The target was a LIM zinc-binding domain-containing protein from Bacillales.

Target sequence: MDVNKKWLSIPKEFRSQLRKNVFCTKCKDAVTIESFTIEDHQFGIVLHGKCQQCGHEVARVVEAE

Starting minibinder sequence: SSFLFDGFGSMTAIKGNNLVTVIINPEDGKAKVTITYFNLKTKKTKKKTIEVELSEDFLEKIREAAMEIVEPGAEELVDSIIEILKRAN

The two are predicted to dock like this:
Amino acid sequence: MDVNKKWLSIPKEFRSQLRKNVFCTKCKDAVTIESFTIEDHQFGIVLHGKCQQCGHEVARVVEAE
Amino acid sequence: SSFLFDGFGSMTAIKGNNLVTVIINPEDGKAKVTITYFNLKTKKTKKKTIEVELSEDFLEKIREAAMEIVEPGAEELVDSIIEILKRAN
């Protein structure tokens, strides 16, 4: 399955939650991810993007189903 | 990014109506771990923060904390996250 289809198969409200609580190593805190791309990963998918607060690169792994 | 593959950071697992996130913030031989739970049906959220030693029982401490906040039926999801964290290290 295409990685973008995997992302869109996740319910909208879950997708909203997944943009939050991303760890930023620069801020040392949970932040919101912006300008992210979706990538395939052995555990599921990965969101790669930027910290909304400082612009530092952030990522999160999402295991679904 | 290479930081994702170090096994610490933001890990989220989803199954059914349940979403669990574990955030690990390492600090000088310890970690501040935040666990959040969201239920799609009830819209309930729960959060727990613990401080744990980076020791052999680190993952079990996280598992115990997560089990305290998830709804019945989400236990399997917690175990899935712990397994992923184990493999990432």
């Amino acid at each position: 399955m295409d990685v973008n289809k995997k992302w869109l198969s996740i319910p909208k409200e879950f997708r909203s939650q997944l943009r939050k609580n991303v760890f930023c190593t620069k801020c040392k805190d949970a932040v919101t991810i912006e300008s992210f791309t979706i990538e395939d990963h052995q555990f599921g998918i990965v969101l790669h993007g930027k910290c909304q607060q400082c612009g530092h690169e952030v990522a999160r792994v999402v295991e679904a189903e | 990014s290479s930081f994702l593959f170090d096994g610490f950071g933001s890990m989220t697992a989803i199954k059914g109506n349940n979403l669990v996130t574990v955030i690990i913030n390492p600090e000088d031989g310890k970690a501040k771990v935040t666990i959040t739970y969201f239920n799609l049906k009830t819209k309930k959220t729960k959060k727990k923060t613990i401080e744990v030693e980076l020791s052999e029982d680190f993952l079990e401490k996280i598992r115990e904390a997560a089990m305290e906040i998830v709804e019945p039926g989400a236990e399997e999801l917690v175990d899935s996250i712990i397994e992923i964290l184990k493999r990432a290290n």

All structures and effects on binding described here came from computation rather than experiment.

## Variant 1: Ala13 and Leu40

Mutating binder alanine 13 to leucine and leucine 40 to valine gave a poorer predicted binder than the parent, here the starting design. Ala13 had only grazed target Glu63, whereas Leu40 had reached from a loop to target Pro11, Glu13 and Phe14. The shorter valine may have covered this patch less well, but the variant could not be placed reliably.

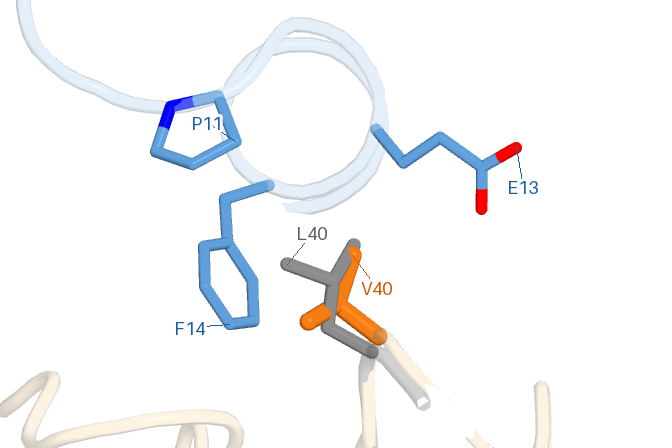
Leucine 40 to valine beside target Pro11, Glu13 and Phe14, with the old side chain gray, the new one orange and target residues blue. Dashes in these pictures mark polar contacts in a single prediction; some don't hold up in repeat predictions, and the text doesn't count them.

## Variant 2: Ala13 and Ala74

With alanine 13 to valine and alanine 74 to glutamine, the design ranked far higher and became the parent. The contacts did not explain why: Val13 still only brushed target Glu63, and loop position 74 engaged the target neither before nor after. Valine suits β-strands and may have steadied the binder's first strand, although neither mutation was tested alone.

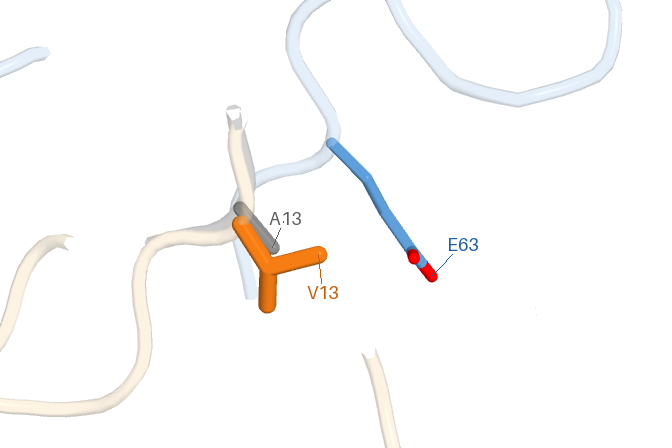
Alanine 13 to valine beside target Glu63.

## Variant 3: Phe8 and Phe38

Phenylalanine 8 to tryptophan with phenylalanine 38 to aspartate was predicted to be severely damaging. Loop residue Phe8 had rested on target Val61, and Phe38, in the third strand, on target Phe14 and Gln17. No dependable complex emerged, perhaps because aspartate replaced an aromatic contact with a charge.

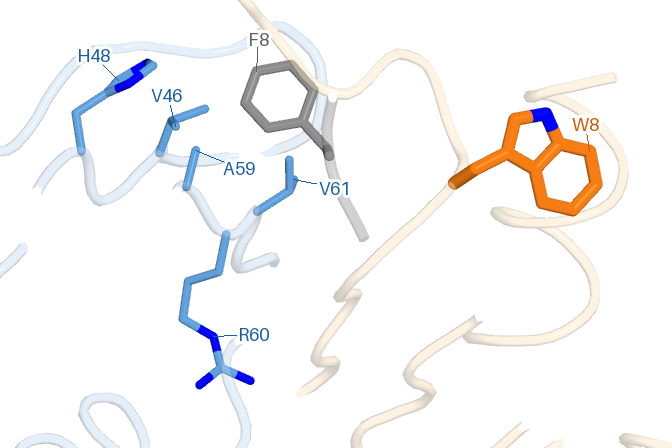
Phenylalanine 8 to tryptophan, overlaid on the parent's pose, near target Val46, Ala59 and Val61.

## Variant 4: Phe8 and Ile14

Combining phenylalanine 8 to leucine with isoleucine 14 to glutamate produced a much poorer predicted binder, with no convincing placement. Besides changing the contact with target Val61, the pair removed a first-strand side chain that had lain against target Phe14 and Ala64. Glutamate would probably be costly to bury there.

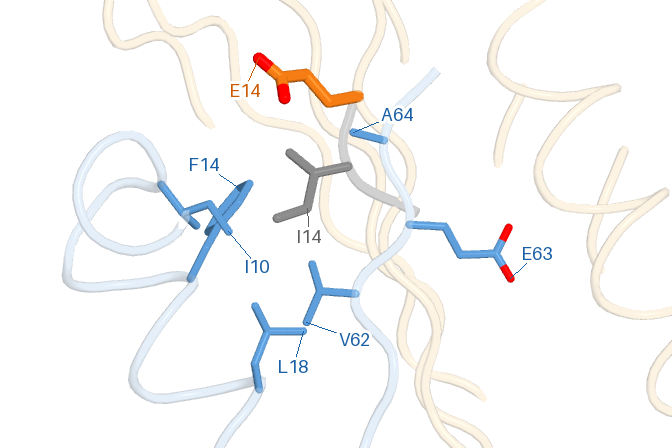
Isoleucine 14 to glutamate among target Phe14, Leu18 and Ala64.

## Variant 5: Thr12 and Lys43

The variant carrying threonine 12 to lysine and lysine 43 to tyrosine ranked far lower. Thr12 had touched target Leu18, hydrogen-bonded to Arg60 and paired with the target backbone at Val61 and Glu63. Binder Lys43 had formed a salt bridge with target Glu13. The new geometry was uncertain, but lysine may have repelled the target's arginine, and tyrosine could not preserve the bridge.

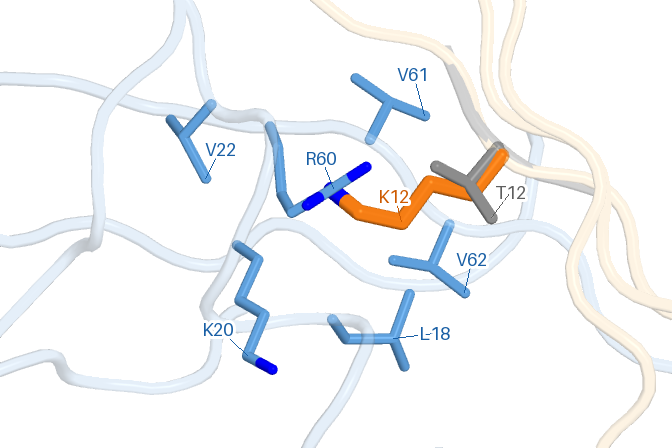
Threonine 12 to lysine, overlaid on the parent's pose, near target Leu18 and Arg60.

## Variant 6: Leu19 and Leu40

Leucine 19 to arginine and leucine 40 to tyrosine were together predicted to be highly damaging. Both leucines had contacted target Phe14, with second-strand Leu19 also meeting target Leu18. Charge and extra bulk plausibly disrupted this hydrophobic cluster, and no reliable binding mode was found.

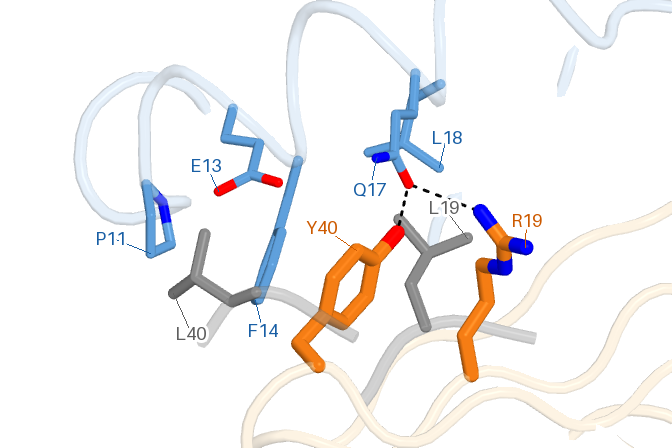
Leucine 19 to arginine and leucine 40 to tyrosine around target Pro11, Phe14 and Leu18.

## Variant 7: Lys15 and Thr36

Lysine 15 to aspartate with threonine 36 to tyrosine was predicted to be tolerated, and the parent was retained. Asp15 lost the lysine's salt bridge to target Glu65. Thr36 had scarcely reached target Asn21, whereas Tyr36, in a different binding orientation, met target His41 and Phe43 and hydrogen-bonded to Glu63. Gains and losses may have cancelled.

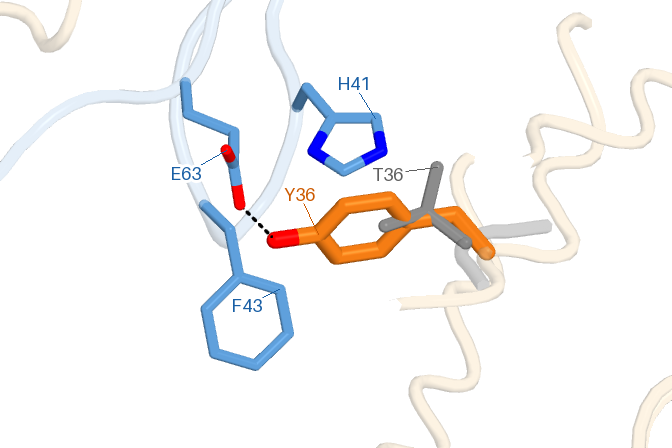
Threonine 36 to tyrosine near target His41, Phe43 and Glu63, with the parent overlaid on the new pose.

## Variant 8: Ser10 and Leu19

A far poorer predicted binder resulted from serine 10 to phenylalanine and leucine 19 to tryptophan. Ser10 had hydrogen-bonded to the target backbone at Phe23 and Val61, while Leu19 had fitted against target Phe14 and Leu18. The variant had no well-defined pose, suggesting that one or both sites lacked room for a ring.

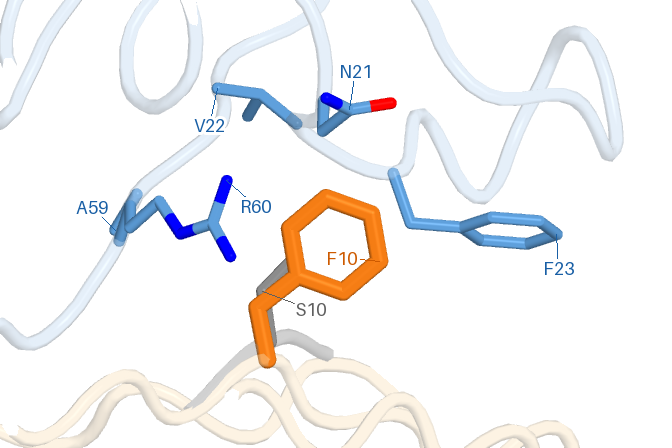
Serine 10 to phenylalanine near target Asn21, Phe23 and Arg60.

## Variant 9: Ile23 and Ile84

Isoleucine 23 to leucine and isoleucine 84 to leucine were jointly predicted to be advantageous and were carried forward. In the second strand, Leu23 kept contact with target Asn21 and Phe23 and added Ala30. In the second helix, Leu84 stayed on target Phe43 but exchanged Glu63 for Val61. Binder Ser10 and Asn25 also gained hydrogen bonds to the target backbone, so moving the side-chain branches may have improved the overall fit.

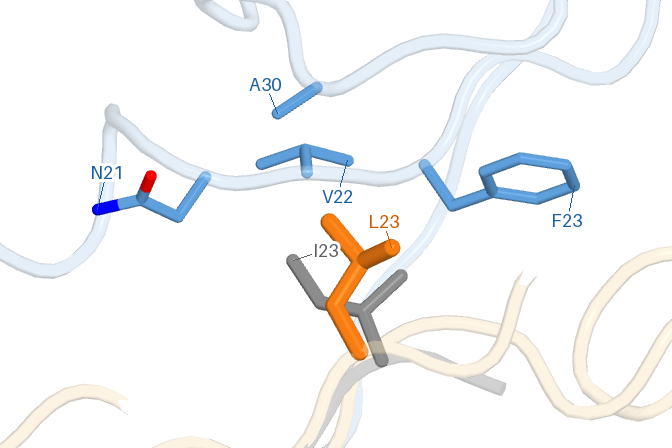
Isoleucine 23 to leucine beside target Asn21, Phe23 and Ala30.

## Variant 10: Phe8 and Asp28

Phenylalanine 8 to tyrosine with aspartate 28 to glutamate ranked far lower than the new parent. Neither loop position held a persistent target contact in either design. Binder Ser10, however, lost its contacts with target Phe23, Arg60 and Val61, pointing to an indirect disturbance of the first strand.

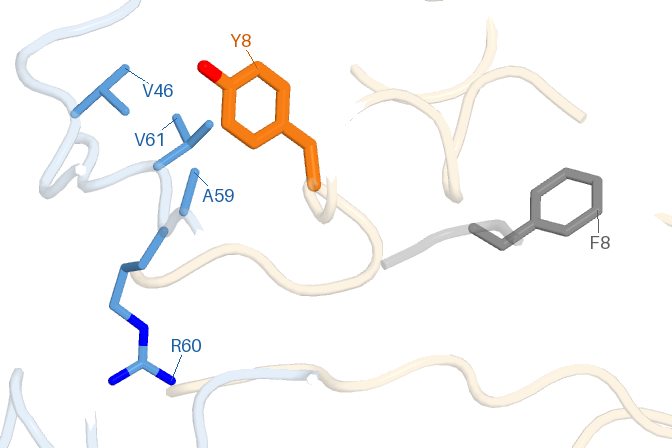
Phenylalanine 8 to tyrosine near target Val46, Arg60 and Val61, with the parent overlaid on the new pose.

## Variant 11: Phe38 and Leu84

Changing phenylalanine 38 to histidine and leucine 84 to arginine was predicted to be very damaging. Phe38 had covered target Glu13, Phe14 and Gln17, and Leu84 target Phe43 and Val61. More polar side chains probably suited these sites poorly, though no trustworthy complex was available to show it.

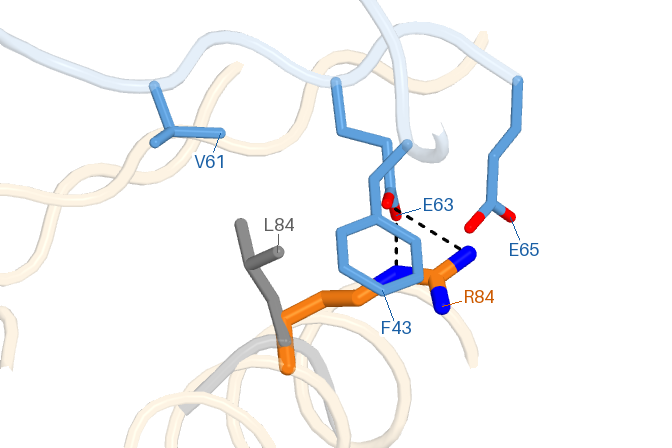
Leucine 84 to arginine near target Phe43, Val61 and Glu63.

## Variant 12: Leu84 and Arg87

Leucine 84 to lysine with arginine 87 to glutamate made a much poorer predicted binder. Both helix positions lost contact with target Phe43, the binder shifted, and its Ser10 lost hydrogen bonds to target Phe23 and Val61. A new salt bridge from Lys84 to target Glu63 apparently could not compensate.

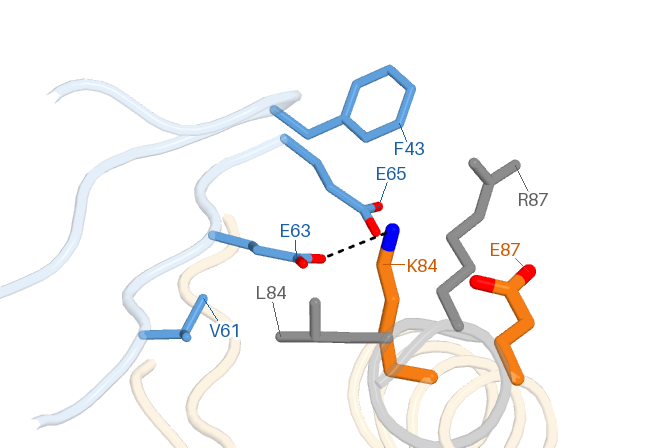
Leucine 84 to lysine and arginine 87 to glutamate near target Phe43 and Glu63.

## Variant 13: Leu19 and Phe38

After mutation of leucine 19 to isoleucine and phenylalanine 38 to tyrosine, the design ranked far lower. Ile19 retained target Phe14 and Leu18. Tyr38 gained a hydrogen bond to target Glu13 but left Gln17, and binder Lys43 stopped packing against that glutamate. These modest changes did not readily explain so large a fall.

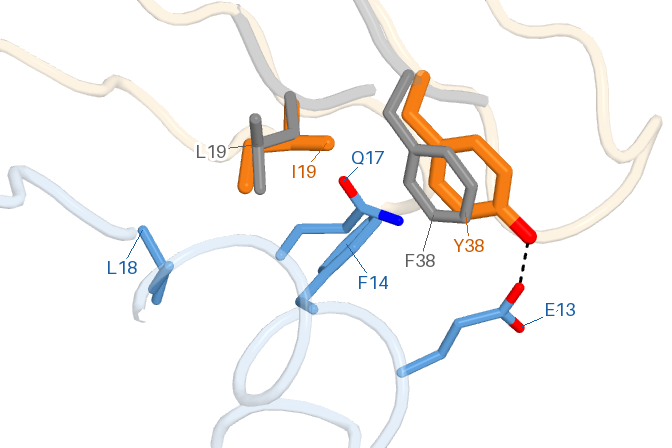
Leucine 19 to isoleucine and phenylalanine 38 to tyrosine beside target Glu13, Phe14, Gln17 and Leu18.

## Variant 14: Phe38 and Leu40

Phenylalanine 38 to isoleucine plus leucine 40 to isoleucine was predicted to be strongly damaging. Ile38 kept only target Gln17, losing Glu13 and Phe14, while Ile40 kept only target Phe14. Hydrophobicity alone seemed insufficient, as the β-branched side chains covered less of the target helix.

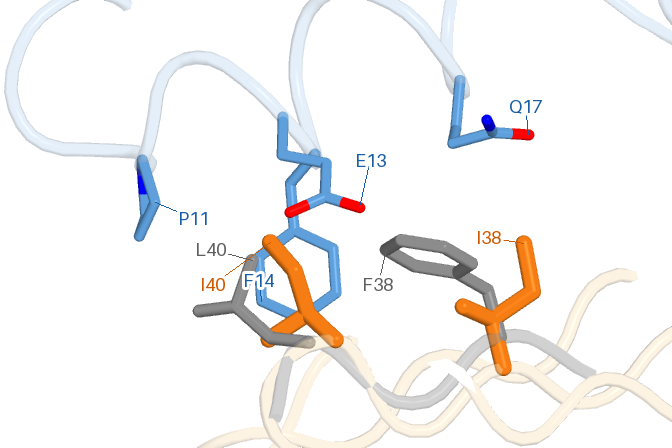
Phenylalanine 38 and leucine 40, each changed to isoleucine, near target Pro11, Glu13, Phe14 and Gln17.

## Variant 15: Val13 and Asn25

Valine 13 to histidine with asparagine 25 to tryptophan ranked about level with the parent, which was kept. Where valine had barely met the target, His13 hydrogen-bonded to its Glu63 and Glu65. Trp25 lay against target Phe23, Thr25 and Lys28 but gave up the asparagine's hydrogen bond to the Lys28 backbone, possibly offsetting the added contacts.

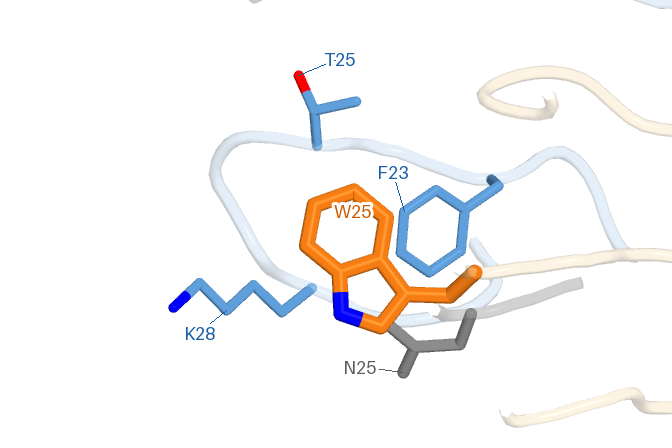
Asparagine 25 to tryptophan beside target Phe23, Thr25 and Lys28.

## Variant 16: Thr12 and Phe38

Threonine 12 to methionine and phenylalanine 38 to tyrosine yielded a far poorer predicted binder, whose placement was unresolved. Methionine lacked a hydroxyl to bond with target Arg60. However, Tyr38, replacing a ring that had rested on target Phe14, also featured in variant 13 and may have contributed to both losses.

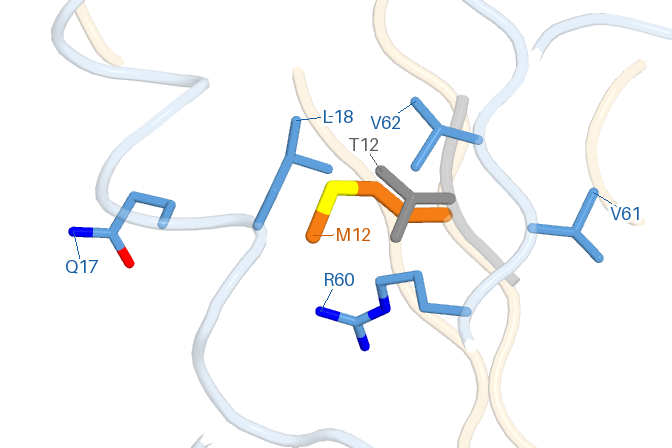
Threonine 12 to methionine near target Leu18 and Arg60.

## Variant 17: Leu4 and Thr36

Leucine 4 to valine with threonine 36 to asparagine was predicted to be tolerated but was not adopted. Loop residue Val4 touched target Ala59, where leucine had made no lasting contact, and Asn36, like threonine, only skimmed target Asn21. Both positions appeared peripheral.

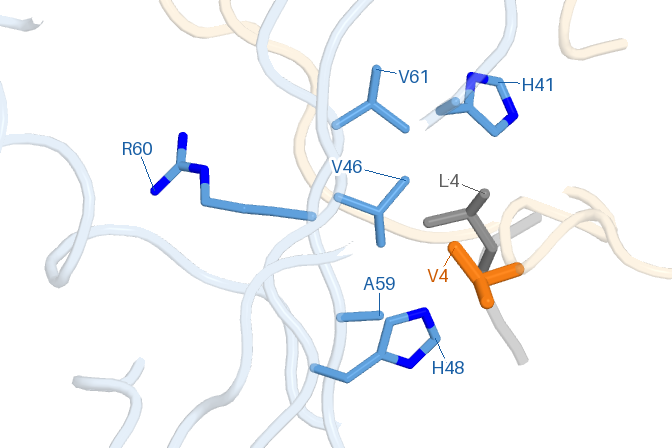
Leucine 4 to valine near target Val46, Ala59 and Val61.

## Variant 18: Gly9 and Val13

Glycine 9 to asparagine with valine 13 to histidine gave a better predicted binder, and both mutations were kept. Loop residue Asn9 settled against target Phe23, which glycine had hardly touched. His13 again hydrogen-bonded to target Glu63 and Glu65, and binder Lys15, Ser80 and Leu84 gained contacts with this acidic pair. Because those gains also appeared in variant 15, the benefit could not be assigned to histidine alone.

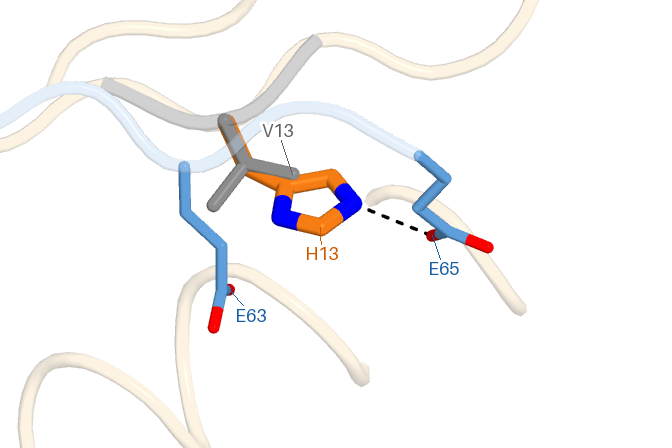
Valine 13 to histidine beside target Glu63 and Glu65.

## The resulting design

Variant 18 was the best design overall and ranked far higher than the start, from which it differed by Asn9, His13, Leu23, Gln74 and Leu84.

Final sequence: SSFLFDGFNSMTHIKGNNLVTVLINPEDGKAKVTITYFNLKTKKTKKKTIEVELSEDFLEKIREAAMEIVEPGQEELVDSIIELLKRAN

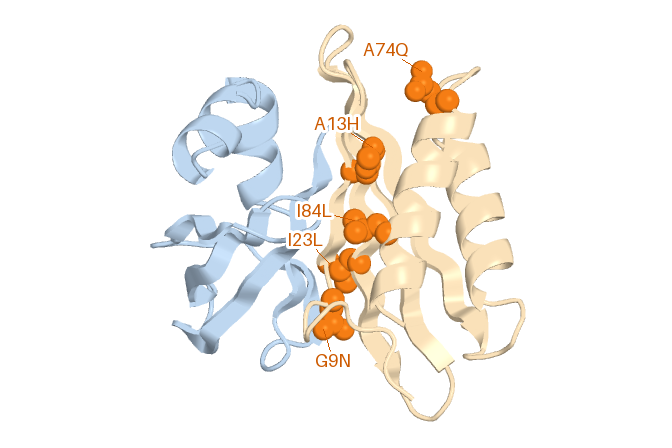
The final complex, with the target pale blue, the binder pale orange and side chains that differ from the start as orange spheres.

The predictions favored a binder whose first strand paired with the target backbone at Val61, Glu63 and Glu65. Along that strand, they favored small hydroxyl-bearing residues at positions 10 and 12 and a hydrophobic one at 14, with His13 and Lys15 facing the target's glutamates. Binder Ile14, Leu19, Phe38 and Leu40 enclosed target Phe14, flanked by a salt bridge from binder Lys43 to target Glu13. Binder Asn9 and Leu23 covered target Phe23, while binder Phe5, Leu84 and Arg87 covered target Phe43, and binder Phe8 lay across target Val46 and Val61.

Since mutations came in pairs, preferences at single positions remained inferences. With that reservation, the predictions argued against charge at binder positions 14, 19, 38 and 84, bulk at 10 and 12, and even conservative replacement of Phe8, Leu19, Phe38 or Leu40. They favored preserving the shape of these hydrophobic contacts and adding polar ones at their edges.